# Antibody recognition of a DUF2283 domain

The surface that the binder covers on the DUF2283 domain-containing protein of Chamaesiphon polymorphus consists mainly of β-strands and their connecting loops, where acidic side chains lie among threonines, lysines and small hydrophobic residues. The binder is an antibody Fv. All structures and binding outcomes described here are predicted from modelled complexes rather than measured.

Target sequence: MKVIYDPDKDILQITFVDTTVEETTQIAPGLVVDYDVDGHTIGLEITKASTKVDNPYAMCYVVGKANFDKPRPNEKN

Starting design: VH: QVQLQQSGAELVRPGTSVKVSCKASGYTFTSRVTEWIKQRPGQGLEWIGVILPKNGNANYNEKFRVKATLTADKSSSTAYMQLSSLTSDDSAVYFCARGGYRYWGQGTLVTVSA VL: DIVMTQAAPSVPVTPGESVSISCRSSKSREYSSGIYYLFWFLQRPGQSPQVLIYRASSRRSGVPDRFSGSGSGTAFTLRISRVEAEDVGVYYCMQLDESTKTFGSGTRLEIK

Modelled complex:
């Protein structure tokens, strides 16, 4: 999975699988989804990302069960 | 196979409303957006708006925000477009399409005549 | 608001020849680097439109490889090699903007 944020354009791009795009659908303003021939989601693009996510410069990626009862690490300290 | 079946032609008077239906089959209706497109006779295509049937959220071309209302019935897999305060400028063929535009309904002719 | 311009309202063609159809936008709408959500459609007589090209150059599966899309910035082209009788109809471009979608005026492909 590849995640790219372009701060000049304020675009967050996420590529799940690098395969041929069969369909492209804008499902909401500023949210475009790409699908393969089988209808699987293979990527998405989010425009004006700073208005849609708290901090487009950072992400948290957890493998396994996330424990949301614990205080989150302070991402800006 | 994926199909979008639209309701039949409408002949209506100015100042009234009309509701066009688009019944989806062959895919999970709530998982994809449905879009509506206008084509006046002998003219090009205009995008009206889009609805996500899962939650009923719709977004409109500003030109149609007052004219058109998009709804969806998840239980019947049917999207609807209501046009209000009809004038002769609303006479057109109206298409529904699944997002991505691979699959389209057959079109519904709306004729507004005094 | 983006305005999409197709300068040629019709293009005559002899079967077996190649043709190019142009589409221009009033301003550039580049998403991720090099990505334009520019679509090409064909509407055959009496039929609903059908998409041919996504993302300026990506062909929908089942569309013959004699259809190709290209372009960037504000200028886009659909090229049709070895035109066949089934290719007659009106070709529309369309581009995504943030919350709206804008079609070009259409270019009718006519057999001479």
């Amino acid at each position: 999975m590849k995640v790219i944020y372009d701060p000049d354009k304020d675009i967050l791009q996420i590529t799940f699988v690098d395969t041929t795009v069969e369909e492209t659908t804008q499902i909401a303003p500023g949210l475009v989804v790409d699908y393969d021939v089988d209808g699987h989601t293979i990527g998405l693009e989010i425009t004006k990302a700073s208005t849609k996510v708290d901090n487009p410069y950072a992400m948290c990626y957890v493998v396994g069960k996330a424990n949301f009862d614990k205080p989150r690490p302070n991402e800006k300290n | 196979q994926v199909q979008l079946q639209q309701s039949g032609a409408e002949l209506v008077r100015p100042g009234t409303s009309v509701k066009v239906s688009c019944k989806a089959s062959g895919y999970t209706f709530t998982s994809r957006v449905t879009e509506w497109i206008k084509q006046r006779p002998g003219q090009g295509l205009e995008w009206i708006g889009v609805i996500l049937p899962k939650n009923g959220n719709a977004n409109y071309n500003e030109k149609f925000r007052v004219k058109a209302t998009l709804t969806a019935d998840k239980s019947s897999s049917t999207a609807y477009m209501q046009l209000s305060s009809l004038t002769s400028d609303d006479s057109a063929v109206y298409f529904c399409a699944r997002g991505g535009y691979r699959y389209w309904g057959q079109g519904t002719l709306v004729t507004v005549s005094a | 608001d983006i305005v999409m311009t197709q300068a040629a309202p019709s293009v005559p063609v002899t079967p077996g020849e190649s043709v190019s159809i142009s589409c221009r936008s009033s301003k550039s709408r580049e998403y991720s680097s090099g990505i334009y959500y520019l679509f090409w459609f064909l509407q055959r007589p009496g039929q609903s439109p059908q998409v041919l090209i996504y993302r300026a150059s990506s062909r929908r599966s089942g569309v013959p490889d004699r259809f190709s899309g290209s372009g960037s910035g504000t200028a886009f082209t659909l090229r049709i090699s070895r035109v066949e009788a089934e290719d007659v109809g009106v070709y529309y471009c369309m581009q995504l903007d943030e919350s709206t979608k804008t079609f070009g005026s259409g270019t009718r492909l006519e057999i001479k």

Numbering is sequential along each chain. Binder residues are marked HC (heavy chain) or LC (light chain), and unmarked residues belong to the target. Each step mutates the current lead, the best design so far, and is compared with it.

## Step 1

With HC N59D and G100D, the binder is predicted to bind more weakly than the starting design. Originally, HC Asn59 in CDR-H2 rests against Pro29, and the backbone of HC Gly100 in CDR-H3 hydrogen-bonds to Thr25. The variant cannot be placed reliably, but added negative charge near Glu23 is plausibly unwelcome.

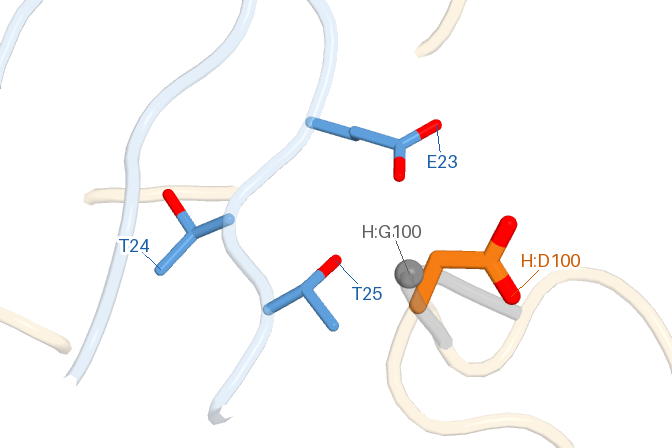
HC G100D beside Glu23, Thr24 and Thr25, with the old side chain gray, the new one orange and target residues blue. Only one of the repeated predictions is pictured each time, with dashes for its possible hydrogen bonds; the discussion ignores those that don't recur across predictions.

## Step 2

Introduced together, HC R32Q and LC S32E, E98H and S99T severely compromise predicted affinity. In the lead, HC Arg32 forms a salt bridge with Glu23, LC Ser32 hydrogen-bonds to Glu45, LC Glu98 pairs with Lys52, and LC Ser99 touches Pro29. No dependable complex emerges; losing these charge pairs and placing an acid near Glu45 could each contribute.

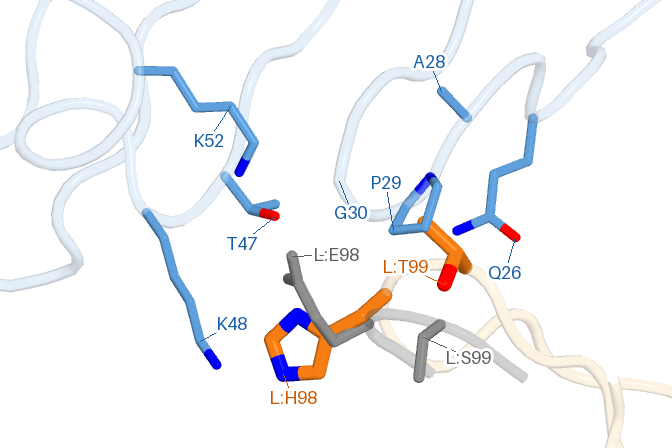
LC E98H and S99T laid onto the earlier pose, near Gln26, Pro29, Thr47 and Lys52.

## Step 3

Under HC G100S and LC Y37F, predicted affinity falls sharply. LC Tyr37 in CDR-L1 lies against Thr24 and Val32 and hydrogen-bonds to Glu45. Phenylalanine lacks the hydroxyl for that bond, while serine may crowd CDR-H3 near Thr25. The variant's placement is uncertain, and the two effects cannot be separated.

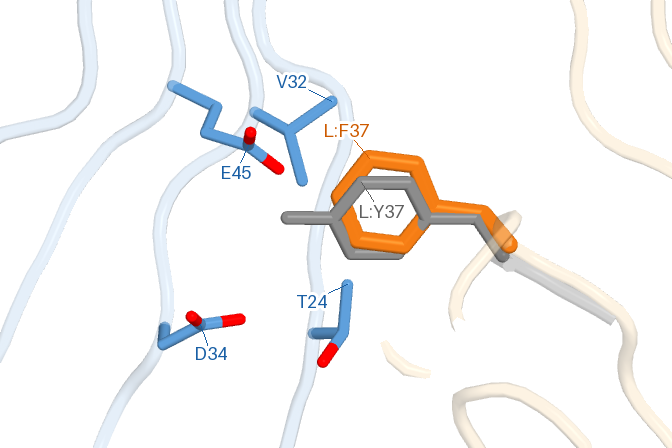
LC Y37F laid onto the earlier pose, among Thr24, Val32, Asp34 and Glu45.

## Step 4

The effect of HC V50N and G100Q on computed binding is strongly detrimental. HC Val50 in CDR-H2 only grazes Gln26, whereas HC Gly100 bonds directly to Thr25. Although no reliable structure results, another loss involving this glycine suggests that the loop needs its compactness or flexibility.

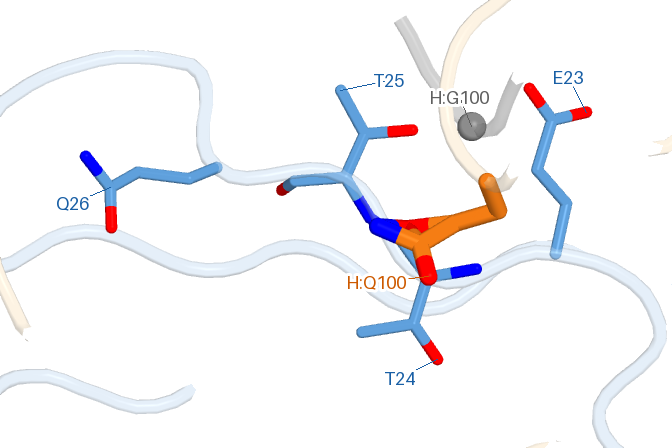
HC G100Q beside Glu23, Thr24, Thr25 and Gln26.

## Step 5

The LC Y37R and L96V mutations seem to hurt predicted binding, and the starting design remains the lead. Arginine could pair with Glu45 but lacks the ring that covers Thr24 and Val32, and valine shortens the CDR-L3 side chain resting on Gln26. Poorer packing is a tentative explanation, since the variant's orientation is unresolved.

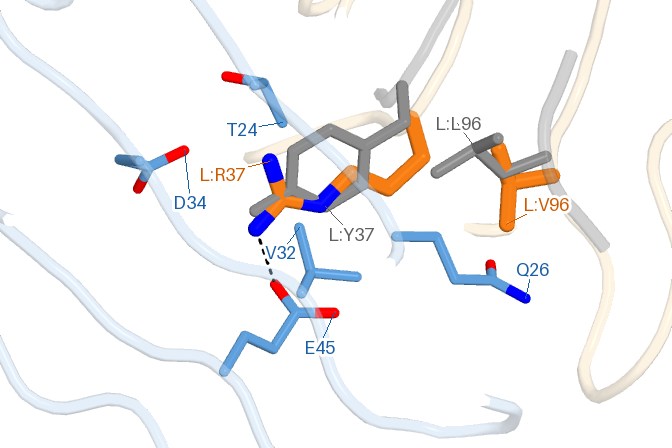
LC Y37R and L96V with Thr24, Gln26, Val32 and Glu45.

## Step 6

Carrying HC V33P and LC Y31I, Y36R and S58N, the binder is predicted to bind more strongly and becomes the current lead. HC Pro33 in CDR-H1 keeps the valine's contact with Ile27 and adds Thr25. LC Arg36, replacing an unengaged tyrosine, lies against Ile11 and forms a salt bridge with Glu45, albeit near the like-charged Lys9.

These gains apparently outweigh the contacts with Lys9, Glu45 and Thr47 that LC Tyr31 makes and isoleucine does not. LC Asn58 merely brushes Val21.

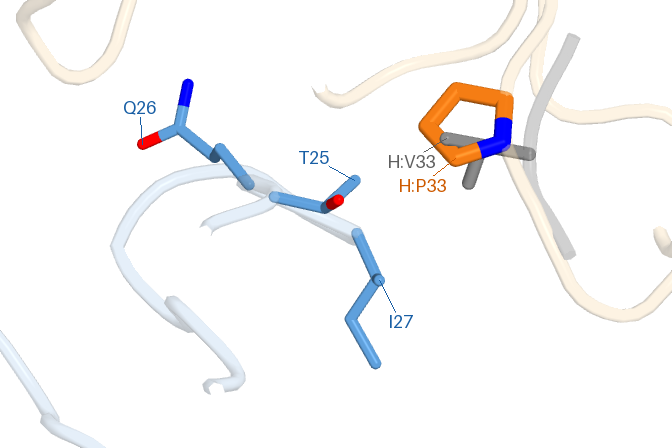
HC V33P beside Thr25, Gln26 and Ile27.

## Step 7

Introduced into the new lead, LC Y54I and S61T improve predicted affinity and are carried forward. At framework position LC 54, isoleucine keeps the tyrosine's contacts with Glu22 and Glu23 and exchanges Thr24 for Val21, a natural aliphatic partner. LC Thr61 preserves the serine's hydrogen bonding to Glu22. Elsewhere, LC Arg36 no longer sits close to Lys9, which may also help.

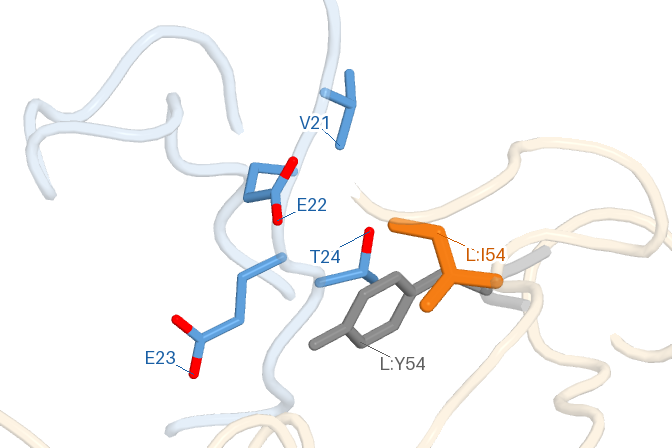
LC Y54I with Val21, Glu22, Glu23 and Thr24.

## Step 8

Under HC R32L and LC R36N, N58R and R60Y, predicted affinity drops steeply. The lead's HC Arg32, LC Arg36 and LC Arg60 pair with Glu23, Glu45 and Glu22, respectively. The variant has no trustworthy placement, but a new arginine at peripheral LC 58 seems unable to replace these well-positioned charges.

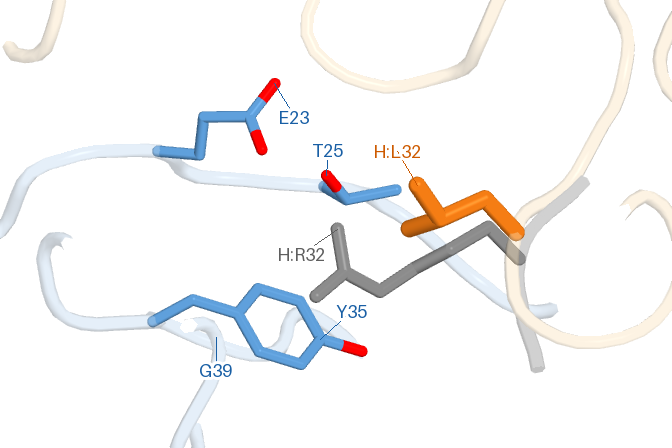
HC R32L near Glu23, Thr25, Tyr35 and Gly39.

## Step 9

The effect of HC N57D and R102V on computed binding is favorable, and both enter the lead. HC 57 makes no lasting contact before or after. In CDR-H3, HC Val102 still rests on Glu23 but gives up the arginine's salt bridge to Glu22 and hydrogen bond to the Val37 backbone. LC Arg60 gains a bond to the Glu22 backbone, yet the contacts do not readily explain the improvement.

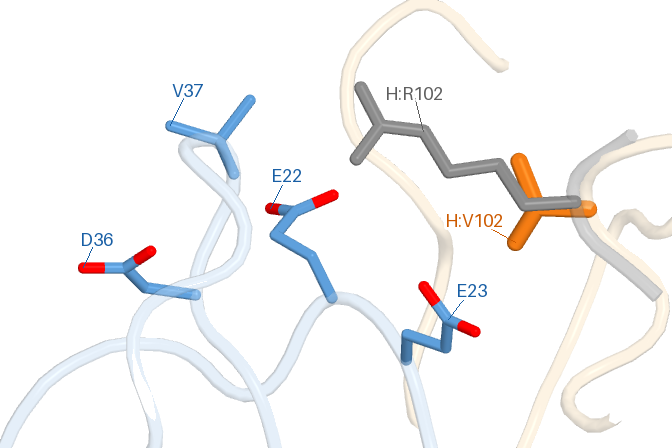
HC R102V near Glu22, Glu23, Asp36 and Val37.

## Step 10

Together, HC L52N and LC Y37A, F39T and D97T seem to hurt predicted binding badly. LC Ala37 loses the tyrosine's hold on Thr24, Val32, Glu45 and Thr47, and LC Thr39 loses the phenylalanine's light touch on Thr24. LC Thr97 retains the backbone bond to Gln26, while HC 52 stays marginal. Removal of aromatic packing is the likeliest cause.

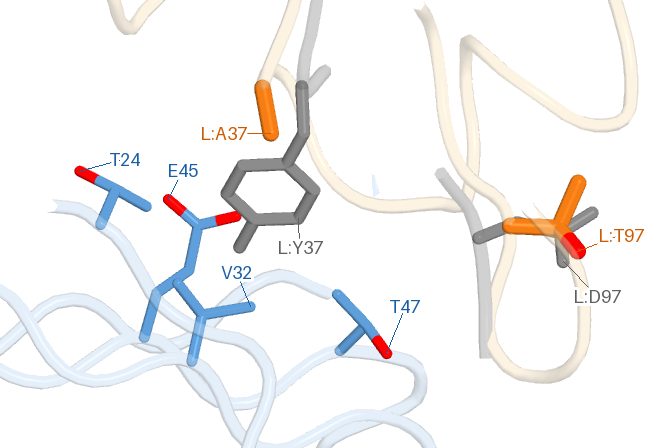
LC Y37A and D97T with Thr24, Val32, Glu45 and Thr47.

## Step 11

With HC L52N and LC R29Y and K101D, the binder is predicted to bind more strongly, giving a new lead. LC Tyr29 in CDR-L1 covers the hydrophobic Ile11, where arginine makes no stable contact. Nearby, LC Ile31 now meets Asp6 and Lys9, and the LC Glu30 backbone bonds to Lys9.

HC Asn52 and LC Asp101 only skim Ile27 and Gln26, much like their predecessors, so better seating of CDR-L1 probably explains the gain. HC L52N is evidently compatible with improvement, which points to the LC mutations in step 10.

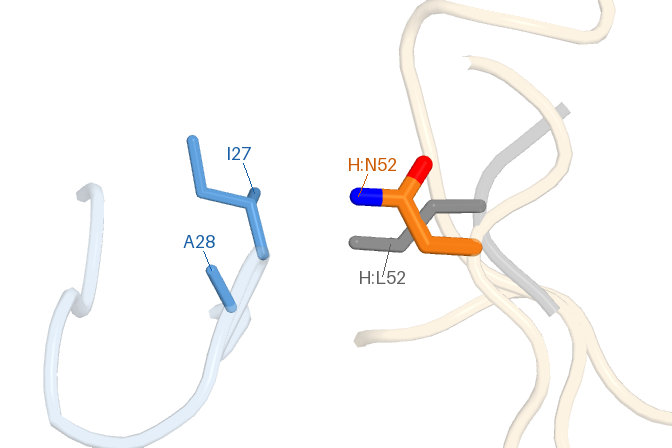
HC L52N beside Ile27 and Ala28.

## Step 12

Introduced together, LC S33F and R36T compromise predicted affinity. LC Phe33 trades the serine's hydrogen bond to Gln13 for packing against Ile4, Tyr5 and Asp6. LC Thr36 makes none of the arginine's contacts, including its salt bridges to Asp34 and Glu45, and LC Tyr29 leaves Ile11. The new aromatic contact apparently cannot repay these losses.

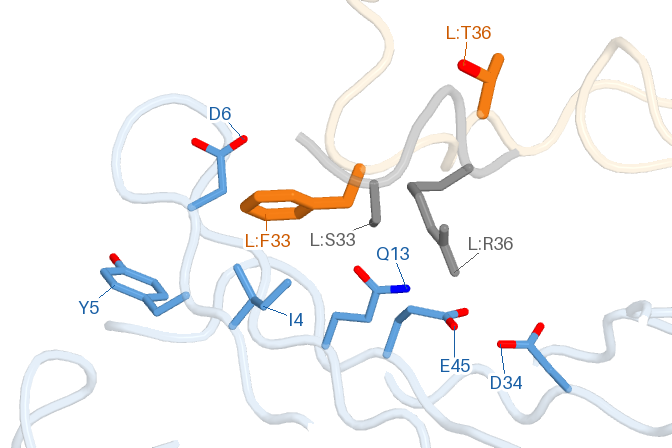
LC S33F and R36T with Ile4, Tyr5, Asp6, Gln13, Asp34 and Glu45.

## Step 13

Under LC S28N and Y37T, predicted affinity goes down. LC Asn28 loses only a glancing contact with Lys9, but LC Thr37 just grazes Thr24 and abandons Val32, Glu45 and Thr47. LC Arg55 now pairs with Glu45, seemingly a poor substitute for the tyrosine's combined ring and hydroxyl.

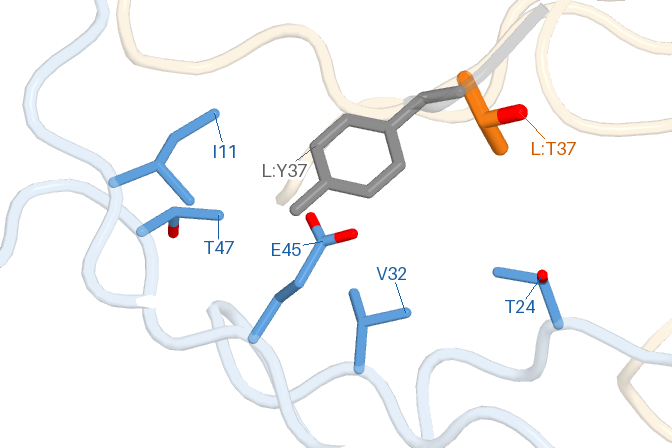
LC Y37T among Ile11, Thr24, Val32, Glu45 and Thr47.

## Step 14

The effect of HC R98K and G100Q on computed binding is strongly detrimental. Lysine keeps the charge of HC Arg98 but not its salt bridge to Glu23. HC Gln100 engages Thr25 and the Gln26 backbone, where glycine now makes only slight contact, yet HC Gly99 loses its backbone bond to Thr25. The larger residue may disturb how CDR-H3 meets the strand.

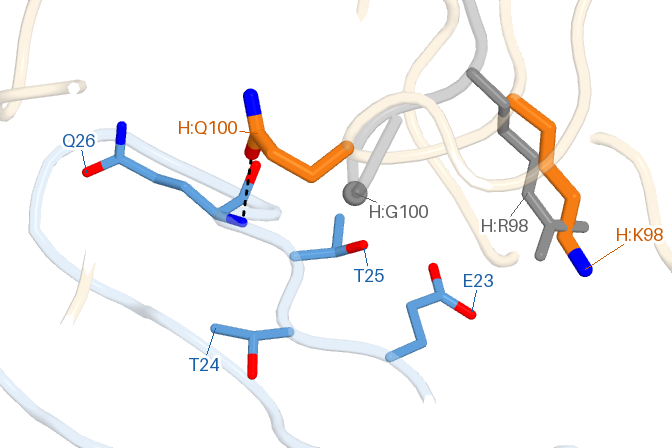
HC G100Q and R98K beside Glu23, Thr24, Thr25 and Gln26.

## Step 15

Combining HC G99Y and G100F with LC F39M and E98L seems to hurt predicted binding severely. Bulky rings replace the glycines beside Thr25, methionine replaces the ring on Thr24, and leucine cannot reproduce the polar bonds of LC Glu98 to Thr47 and Lys52. With no credible complex, crowding and lost charge pairing remain conjectures.

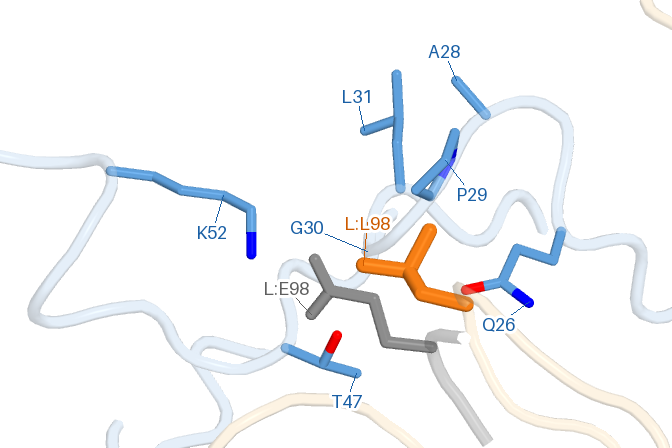
LC E98L laid onto the earlier pose, near Gln26, Pro29, Gly30, Thr47 and Lys52.

## Step 16

With HC G100T and LC N58V, the binder is predicted to bind far more weakly. LC 58 remains marginal beside Val21. HC Thr100 adds a hydrogen bond to Glu23 and packing on Thr25, but CDR-L1 loses contacts with Ile11, Lys9 and Asp6. A side chain at HC 100 may therefore shift the whole binder at a cost elsewhere.

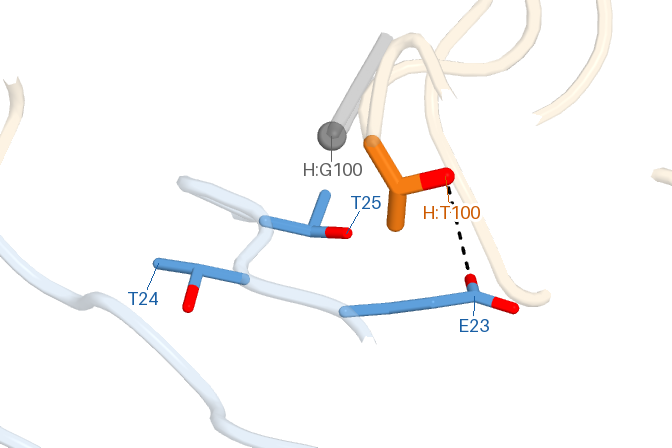
HC G100T beside Glu23, Thr24 and Thr25.

## Step 17

Introduced together, LC R55I and E98L greatly compromise predicted affinity. LC Ile55 in CDR-L2 keeps the arginine's contact with Val21. LC Leu98 rests on Gln26 and Thr47 but forfeits the glutamate's salt bridge to Lys52 and hydrogen bond to Thr47. This lysine-flanked site probably needs an acid, although lost positive charge at LC 55 may also matter.

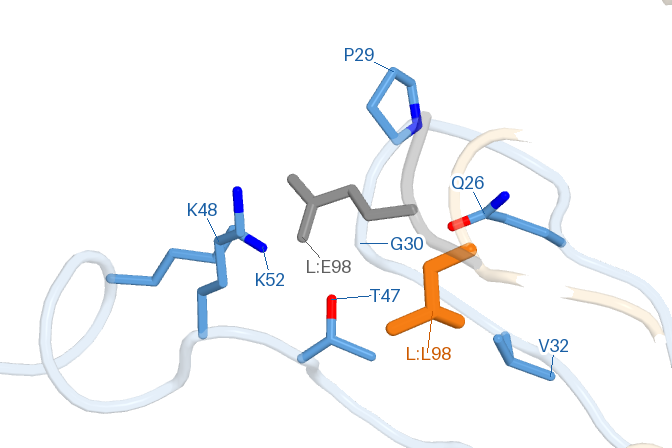
LC E98L among Gln26, Pro29, Thr47, Lys48 and Lys52.

## Step 18

Under LC R36Y and I54Y, which restore two original tyrosines, predicted affinity falls sharply. LC Tyr36 makes no stable contact, giving up Gln13, Asp34 and Glu45. LC Tyr54 meets Val21 and Thr24 but leaves Glu22 and Glu23. The result supports the choices of steps 6 and 7 without separating their contributions.

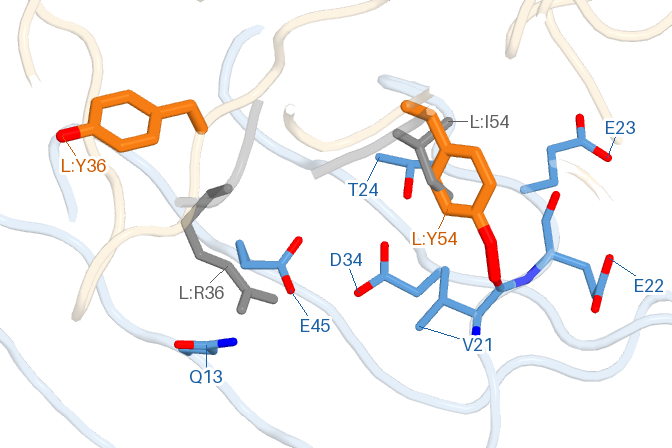
LC I54Y and R36Y with Gln13, Val21, Glu22, Glu23, Asp34 and Glu45.

## The preferred design and the target's requirements

The best design is that of step 11, which has a confidently modelled interface and is predicted to bind far more strongly than the starting design. It carries HC V33P, L52N, N57D and R102V, and LC R29Y, Y31I, Y36R, Y54I, S58N, S61T and K101D.

Final design: VH: QVQLQQSGAELVRPGTSVKVSCKASGYTFTSRPTEWIKQRPGQGLEWIGVINPKNGDANYNEKFRVKATLTADKSSSTAYMQLSSLTSDDSAVYFCARGGYVYWGQGTLVTVSA VL: DIVMTQAAPSVPVTPGESVSISCRSSKSYEISSGIRYLFWFLQRPGQSPQVLIIRASNRRTGVPDRFSGSGSGTAFTLRISRVEAEDVGVYYCMQLDESTDTFGSGTRLEIK

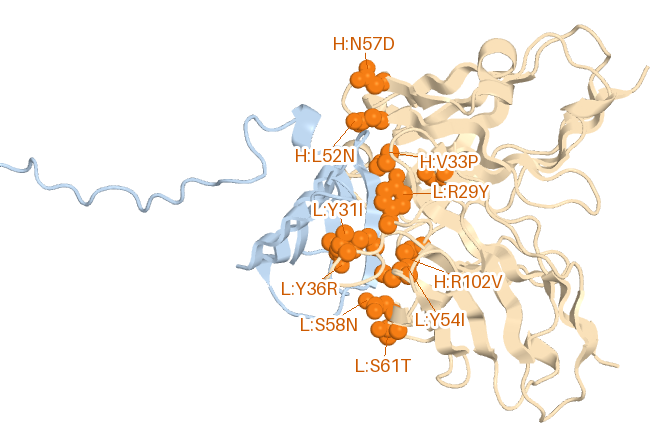
The final complex, with the target pale blue, the binder pale orange and side chains that differ from the start as orange spheres.

Because mutations always come in groups, individual preferences are inferences. The predictions favor precisely placed charges: arginines at HC 32 and HC 98 for Glu23, arginine at LC 36 for Asp34 and Glu45, and glutamate at LC 98 for Lys52 and Thr47. Not every salt bridge is needed, as valine at HC 102 shows.

They also favor tyrosine at LC 37, whose ring covers Val32 and Thr47 while its hydroxyl reaches Glu45. Further packing comes from LC Tyr29 and LC Ile31 around Ile11, LC Phe39 on Thr24, LC Ile54 on Val21 and HC Pro33 on Thr25 and Ile27. A small hydroxyl residue at LC 61 suits Glu22, and glycines at HC 99 and HC 100 appear to let CDR-H3 lie against the Thr25 strand.

The changes to avoid, on these predictions, are adding a side chain at HC 100, replacing LC Tyr37, removing the well-placed charges, and gaining local contacts at the expense of CDR-L1's fit around Ile11.